# A minibinder for an Acetobacter orientalis HD-GYP protein

The target was an HD-GYP domain-containing protein from Acetobacter orientalis, and the binder was a 93-residue minibinder. All structures and binding effects here were computed, not measured, and may be mistaken.

Target sequence: MVTPSLRHKLESLATQAGAENDGHGNRVAAMIPTIMAAAGLVDRDVWPIVIGARLHDIGKRMVPPDILFAQRSLQHYEREIIANHPEDGLAIVKKALGHVPQVIGTCINDHHEHWDGSGYPGNLRGEAIPLPARLVAIADVIDALASPRAYKAGLSAAVIRNVLVRGRGKLFDPVLLDAVLENYDAILAARASVAPPPRTSASVVGGQPGGTP

Starting design: GMTYDDAQARFDRILSGHSDAARETMYIFLLGLLEPAPLDPPEEEADAIARFVIQYVRHHFPPLFEGFDDADEDRLLALSREYRAARRARAAQ

In silico complex, binder last:
């Protein structure tokens, strides 16, 4: 049960988190309603999944910037620090709000689980992965690949589509992915509707996004 | 020149010390870029994209890539460059 006070606190936290890392969480969240509509999930409440998507990477606040944004090989302990962001994200939300609503918590904790069981942190397989996490997982990969890292835009829509197809039934729920692929242009348009963060006047070319290392 | 089958065999050897899940995950992302596509970017851009993809996979799936180091990354990038060069040479005939 989400009270009006709790709802406002969640929305405030999600607004902050969604803007972090050059707006990654906001772009992931922007795709969720279109993915849900494409998958026929019309009776499911959209709001908590959108909030969960904006918050999914909040645990990266616990990752030192020189690790999170490294352009070098990471040592074992540095990779473990990054791999803790699902658990750290739950802890941040719990501390801020007193508890973690279930749907939002699954978006935070399980968005790196793979359909074939090779993901983390729980090695959940198939439908054992909560549906909200399966939705976020697809949108997360789309945004990560589409987001620019240099002067050039990210990977093209066609290249991203090839990656998604190859991940069918391995990384991604095959039923959800088929719905995404059938509505692919609409989903990419939803992502593109999110305004980029402001840039400083010192740069003539595109931003220096924090990205999703 | 290097065929697609040659490239895949070399990819398997480079990652032979890693789990099947790690190899499969890297296949999904990197081989999607290496397969014959009419959308081959310019060479400088293609190399930056391959490096980005390898680093993305390392960062997004860190438990899978324990033991994956800069030498592994360099070997995959070299493979990517060699395969692209062989494809371009065939296309120029």
């Amino acid at each position: 049960m989400v009270t009006p006070s709790l709802r406002h606190k969640l929305e405030s936290l999600a607004t902050q988190a969604g803007a972090e890392n050059d707006g990654h969480g906001n772009r992931v969240a922007a795709m969720i309603p279109t993915i849900m509509a494409a998958a026929g999930l019309v009776d499911r409440d959209v709001w908590p999944i959108v909030i969960g998507a904006r918050l999914h990477d909040i645990g990266k606040r616990m990752v030192p910037p020189d690790i999170l944004f490294a352009q070098r090989s990471l040592q074992h302990y540095e990779r473990e620090i990054i791999a803790n962001h699902p658990e750290d994200g739950l802890a941040i939300v719990k501390k801020a709000l007193g508890h973690v609503p279930q749907v939002i918590g699954t978006c935070i904790n399980d968005h790196h689980e793979h359909w074939d069981g090779s993901g983390y942190p729980g090695n959940l397989r198939g439908e054992a992965i909560p549906l909200p996490a399966r939705l976020v997982a697809i949108a997360d990969v789309i945004d990560a690949l589409a987001s620019p890292r240099a002067y050039k835009a990210g990977l093209s829509a066609a290249v991203i589509r090839n990656v998604l197809v190859r991940g069918r039934g391995k990384l991604f729920d095959p039923v959800l992915l088929d719905a995404v692929l059938e509505n692919y242009d609409a989903i990419l348009a939803a992502r593109a509707s999110v305004a980029p963060p402001p840039r400083t006047s010192a740069s003539v070319v595109g931003g220096q996004p924090g990205g999703t290392p | 020149g290097m065929t697609y089958d040659d490239a895949q065999a070399r990819f398997d050897r480079i990652l032979s010390g890693h789990s099947d899940a790690a190899r499969e995950t890297m296949y999904i992302f990197l081989l999607g870029l290496l397969e014959p596509a009419p959308l081959d970017p310019p060479e400088e851009e293609a190399d930056a994209i391959a490096r980005f993809v390898i680093q993305y996979v390392r960062h997004h799936f860190p438990p899978l890539f324990e033991g994956f180091d800069d030498a592994d990354e360099d070997r995959l990038l070299a493979l990517s460059r060699e395969y692209r060069a062989a494809r371009r040479a065939r296309a120029a005939q």

On the binder's second helix, Ile28, Phe29 and Leu33 covered a patch including target Val159, Val163 and Leu171, while Glu24 and Glu35 formed salt bridges with target Lys170 and Arg166. On its third helix, Ile49, Phe52 and Tyr56 lay across target Ala144, Leu145, Arg149 and Leu155. The following loop reached target His76, Arg79, His114 and Tyr120.

Each design was made from, and compared with, the best design so far. Changes were carried forward only where stated.

## 1. Position 61

Isoleucine in place of Phe61 was predicted to be affinity-neutral. Both side chains rested against target His114, suggesting that this loop contact did not require an aromatic ring.

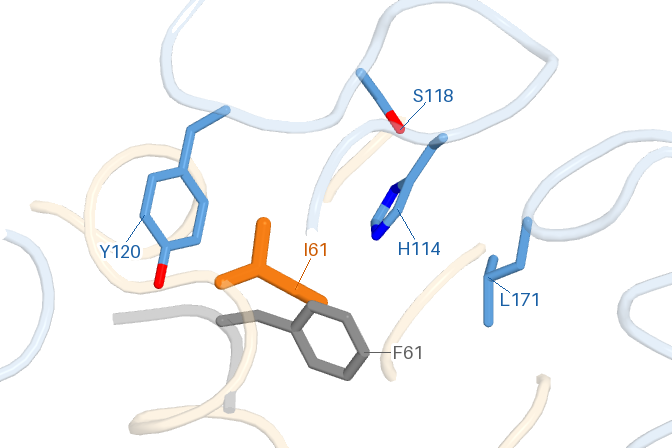
Isoleucine (orange) in place of Phe61 (gray), with target His114 and Tyr120 (blue). Only one of the repeated predictions is pictured each time, with dashes for its possible hydrogen bonds; the discussion ignores those that don't recur across predictions.

## 2. Position 49

Glutamate in place of Ile49 gave a much improved binder in the prediction. This third-helix residue still lay against target Leu155, while binder Gly32 gained a backbone hydrogen bond to target Asn162, which binder Pro36 also met. A polar side chain may have suited the site better, though its own contacts did not explain the gain. This became the best design so far.

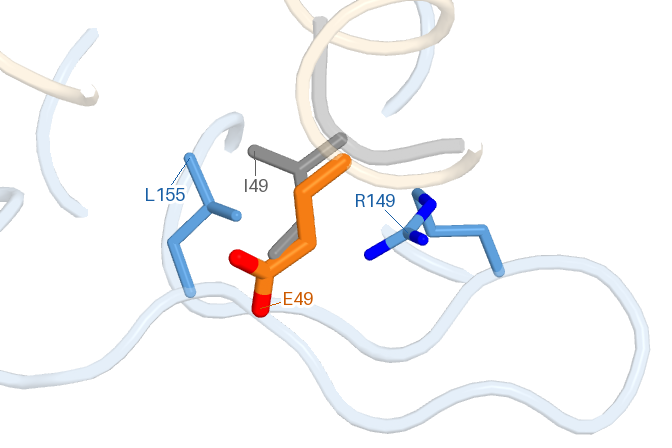
Glutamate in place of Ile49, with target Arg149 and Leu155.

## 3. Position 60

With asparagine in place of His60, predicted affinity was maintained. Histidine had leaned on target His112 from the end of the third helix, whereas asparagine only grazed target His112 and Tyr120. The ring's contact appeared dispensable.

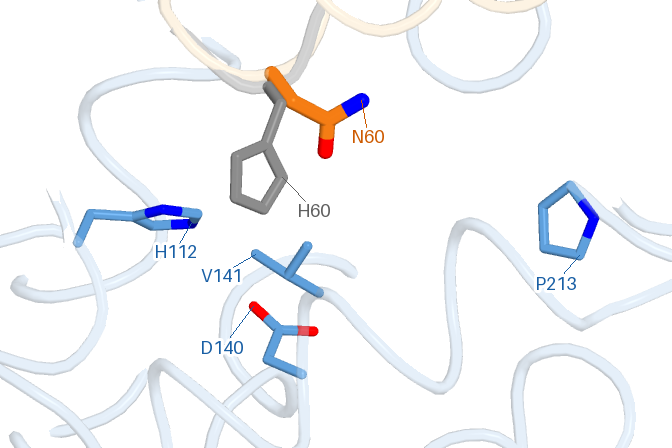
Asparagine in place of His60, with target His112 and Asp140.

## 4. Positions 29 and 31

Isoleucine in place of Phe29, with phenylalanine in place of Leu31, hurt modelled binding. Phe29 had reached target Val141, Leu145, Val163 and Leu171, but isoleucine kept only Val163. Binder position 31 traded packing against target Arg166 for a backbone hydrogen bond. An underfilled hydrophobic patch was a plausible cause, though neither change was isolated.

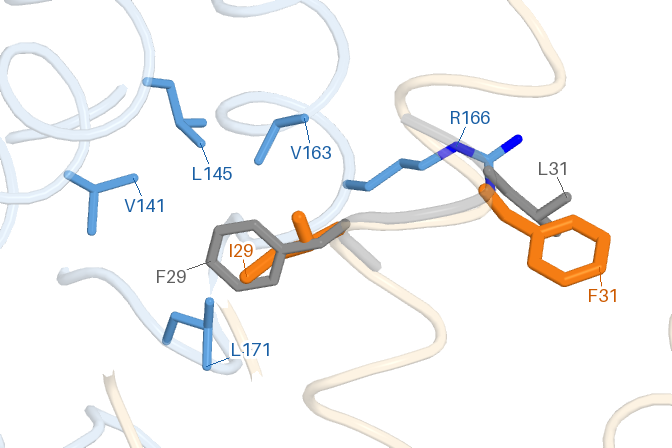
Isoleucine in place of Phe29 and phenylalanine in place of Leu31, with target Val163 and Arg166.

## 5. Positions 24 and 63

Proline in place of Glu24, with lysine in place of Pro63, was a large computed loss. The binder could no longer be placed reliably. Glu24 had paired with target Lys170, and Pro63 had rested on target Ala83 and Tyr120. Adding proline to a helix or removing it from the loop could have disturbed the backbone.

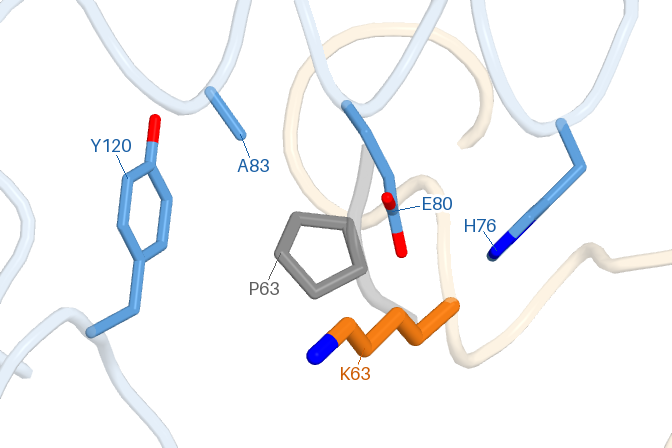
Lysine in place of Pro63, with target Ala83 and Tyr120.

## 6. Positions 60 and 61

Serine in place of His60 and histidine in place of Phe61 were together predicted to enhance affinity. Serine largely gave up contact with target His112, while binder His61 hydrogen-bonded to target His114, as a phenyl ring could not. Binder Gln55 also met target Gln71. The new bond may have helped, but the credit belonged to the pair, and both were carried forward.

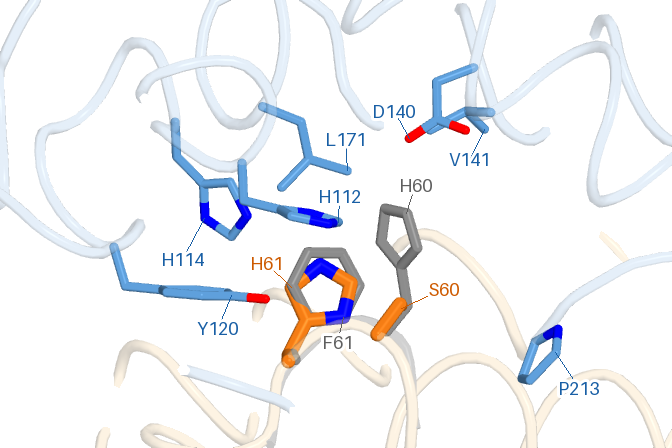
Serine in place of His60 and histidine in place of Phe61, with target His112 and His114.

## 7. Positions 28 and 59

Aspartate in place of Ile28, with isoleucine in place of His59, gave a severely impaired binder in the model. No dependable arrangement emerged. Ile28 had nestled among target Arg166, Gly167, Lys170 and Leu171, and His59 against target Leu74 and Pro213. Burying aspartate's charge may have been costly despite its basic neighbours, although either change could have been responsible.

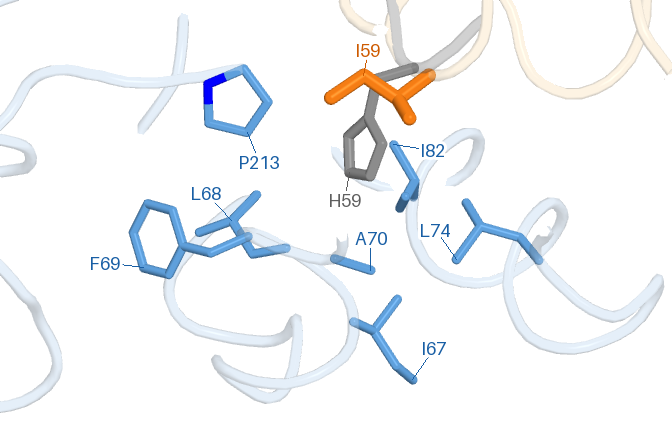
Isoleucine in place of His59, laid onto the earlier design's pose, with target Leu74 and Pro213.

## 8. Position 29

With arginine in place of Phe29, predicted affinity decreased sharply. The binder's placement became uncertain, leaving no new contacts to read. The nonpolar patch around target Val141 and Leu145, which had held the phenyl ring, probably could not accommodate a charge.

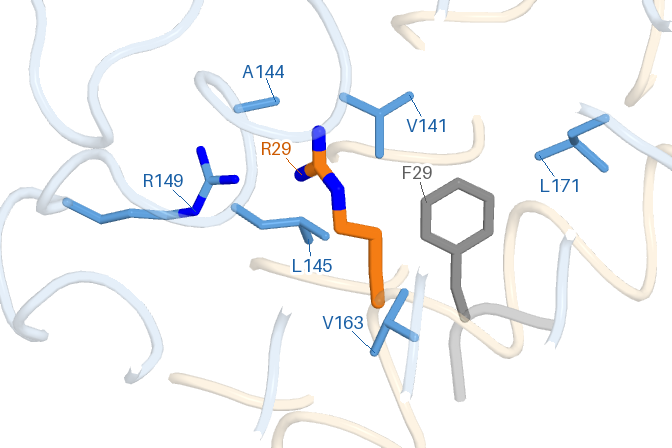
Arginine in place of Phe29, with target Val141, Leu145, Val163 and Leu171.

## 9. Position 24

Serine in place of Glu24 made little difference to modelled binding. The salt bridge to target Lys170 disappeared, while binder Glu49 and His61 gained packing against target Lys152 and His114, respectively. The bridge seemed to be worth little, or to be easily compensated.

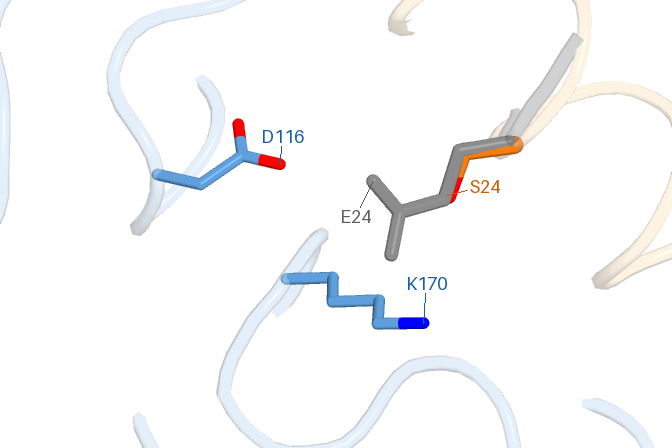
Serine in place of Glu24, with target Asp116 and Lys170.

## 10. Positions 32 and 66

Alanine in place of Gly32, with aspartate in place of Glu66, was computed as neutral. Alanine kept the backbone bond to target Asn162 and added packing there and on target Val163. The shorter aspartate kept only its hydrogen bond to target His76. With contacts also shifting elsewhere, gains and losses may have cancelled.

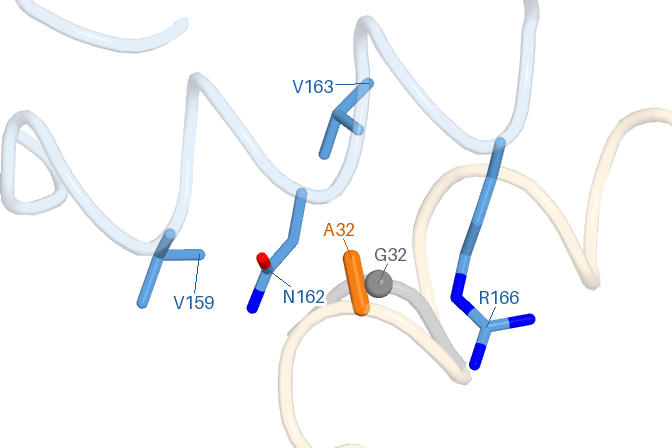
Alanine in place of Gly32, with target Asn162 and Val163.

## 11. Positions 28 and 64

Glutamine in place of Ile28 and histidine in place of Leu64 were predicted to reduce affinity greatly. Glutamine only skimmed isoleucine's site around target Gly167 and Leu171, and binder Gly32 lost its bond to target Asn162. Histidine bonded to the backbone of target Ser118, which leucine had scarcely reached. Lost hydrophobic packing may have outweighed that bond, though the effects were not separated.

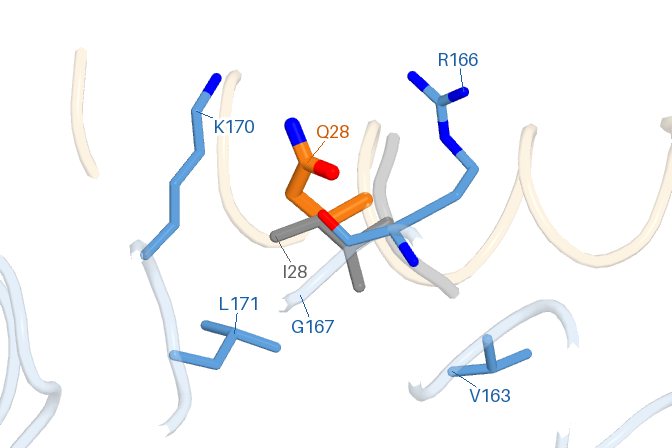
Glutamine in place of Ile28, with target Gly167, Lys170 and Leu171.

## 12. Positions 62 and 66

Serine in place of Pro62, with aspartate in place of Glu66, gave an equivalent binder in the prediction. Proline had touched target Arg79, Ile82, Ala83 and Tyr120, whereas serine kept only Arg79. Aspartate stayed against target His76 without the hydrogen bond, near the like charge of target Glu80. New packing elsewhere, including binder Ile28 on target Val163, may have compensated.

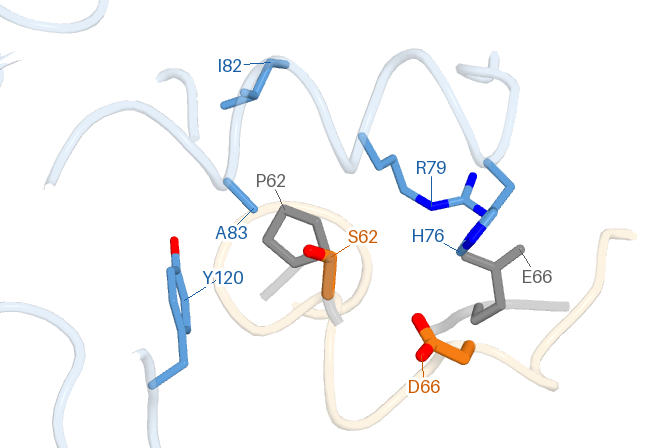
Serine in place of Pro62 and aspartate in place of Glu66, with target His76 and Arg79.

## 13. Positions 62 and 63

With aspartate in place of Pro62 and methionine in place of Pro63, computed affinity decreased. Aspartate gained a hydrogen bond to target His76 and a salt bridge with target Arg79, but methionine found no lasting partner. Both prolines had covered target Ala83 and Tyr120, and losing their packing and stiffness perhaps cost more than the polar contacts returned.

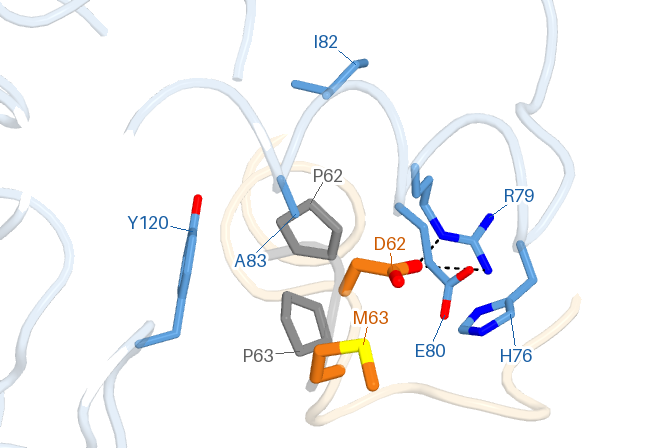
Aspartate in place of Pro62 and methionine in place of Pro63, with target Arg79 and Tyr120.

## 14. Positions 24 and 65

Lysine in place of Glu24, with histidine in place of Phe65, badly hurt predicted binding. Position 24 lost its hold on target Lys170. Histidine bonded to target Arg79, which phenylalanine had only brushed, but binder His61 lost its bond to target His114. Since serine had been tolerated at 24, charge repulsion or a disturbed loop seemed likelier causes than the missing salt bridge.

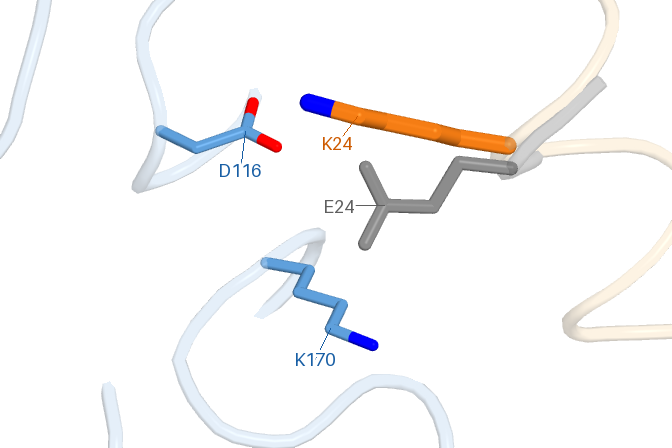
Lysine in place of Glu24, with target Asp116 and Lys170.

## 15. Positions 24 and 28

Tyrosine in place of Glu24, with tryptophan in place of Ile28, was a large predicted loss. Tyrosine made no stable contact to replace the salt bridge. Tryptophan kept target Arg166 and Lys170 but lost target Gly167 and Leu171, and binder Phe29 slipped off target Leu145. The added bulk may have kept the second helix from seating.

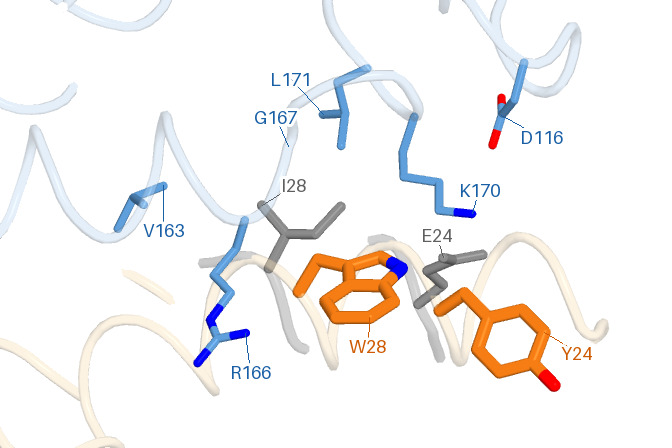
Tyrosine in place of Glu24 and tryptophan in place of Ile28, with target Arg166, Lys170 and Leu171.

## 16. Positions 36 and 58

Glutamate in place of both Pro36 and Arg58 was predicted to enhance affinity. Pro36 had hardly reached target Asn162, whereas Glu36 lay against target Ala158, Val159 and Asn162. Arg58 had bonded to target Ser73 but sat near the positive target Arg79. Glu58 formed a salt bridge with that arginine and bonded to the backbone of target Leu74. Turning repulsion into attraction plausibly helped, though neither change was tested alone. Both were carried forward.

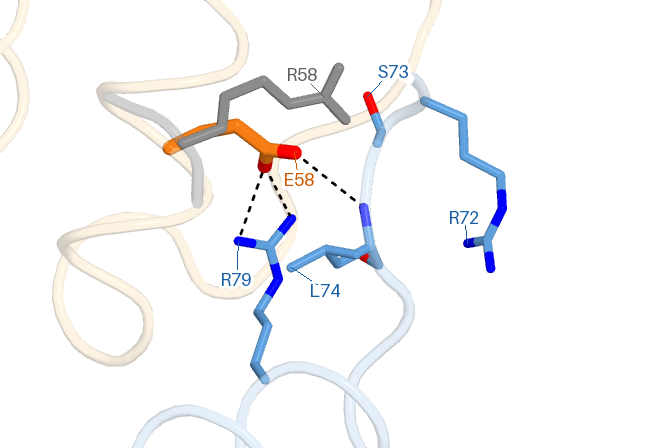
Glutamate in place of Arg58, with target Ser73, Leu74 and Arg79.

## 17. Position 49

Glutamine in place of Glu49 gave an equivalent binder in the model. Both residues rested on target Leu155, suggesting that the earlier gain over isoleucine came from polarity or an unbranched shape rather than negative charge.

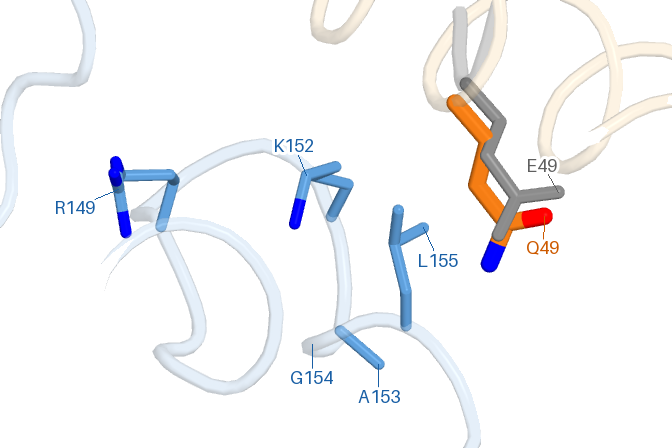
Glutamine in place of Glu49, with target Lys152 and Leu155.

## The resulting design

Design 16 was the best overall, with far better predicted binding than the start. It carried Glu36, Glu49, Glu58, Ser60 and His61.

Final sequence: GMTYDDAQARFDRILSGHSDAARETMYIFLLGLLEEAPLDPPEEEADAEARFVIQYVEHSHPPLFEGFDDADEDRLLALSREYRAARRARAAQ

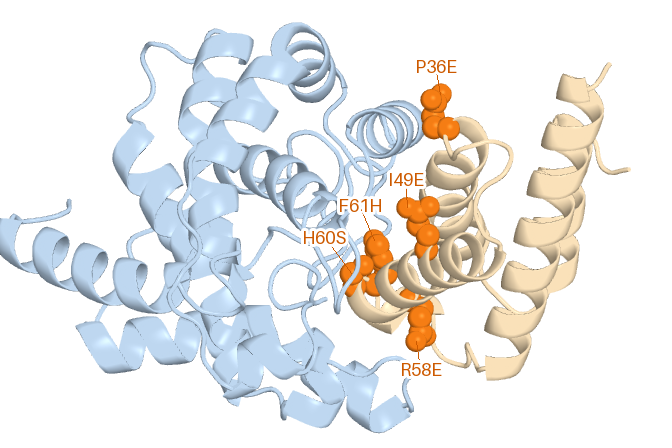
The final complex, with the target pale blue, the binder pale orange and side chains that differ from the start as orange spheres.

## What the predictions favored

The predictions favored hydrophobic anchors on the binder's second helix: phenylalanine at 29 against target Val141, Leu145, Val163 and Leu171, and probably isoleucine at 28. Arginine at 29 was strongly disfavored. So were charged, polar or bulky replacements at 28, although each came with another change.

Around these anchors, they favored glutamate or glutamine at binder position 49, serine at 60 paired with histidine at 61 facing target His114, and glutamates at 36 and 58 together, the latter facing target Arg79. Binder position 24 tolerated serine, and 66 tolerated aspartate. Designs with proline, lysine or tyrosine at 24, or without Pro63, all fared worse, again in paired changes. New polar contacts did not rescue designs that gave up the packing of binder Ile28, Phe29 or Pro63.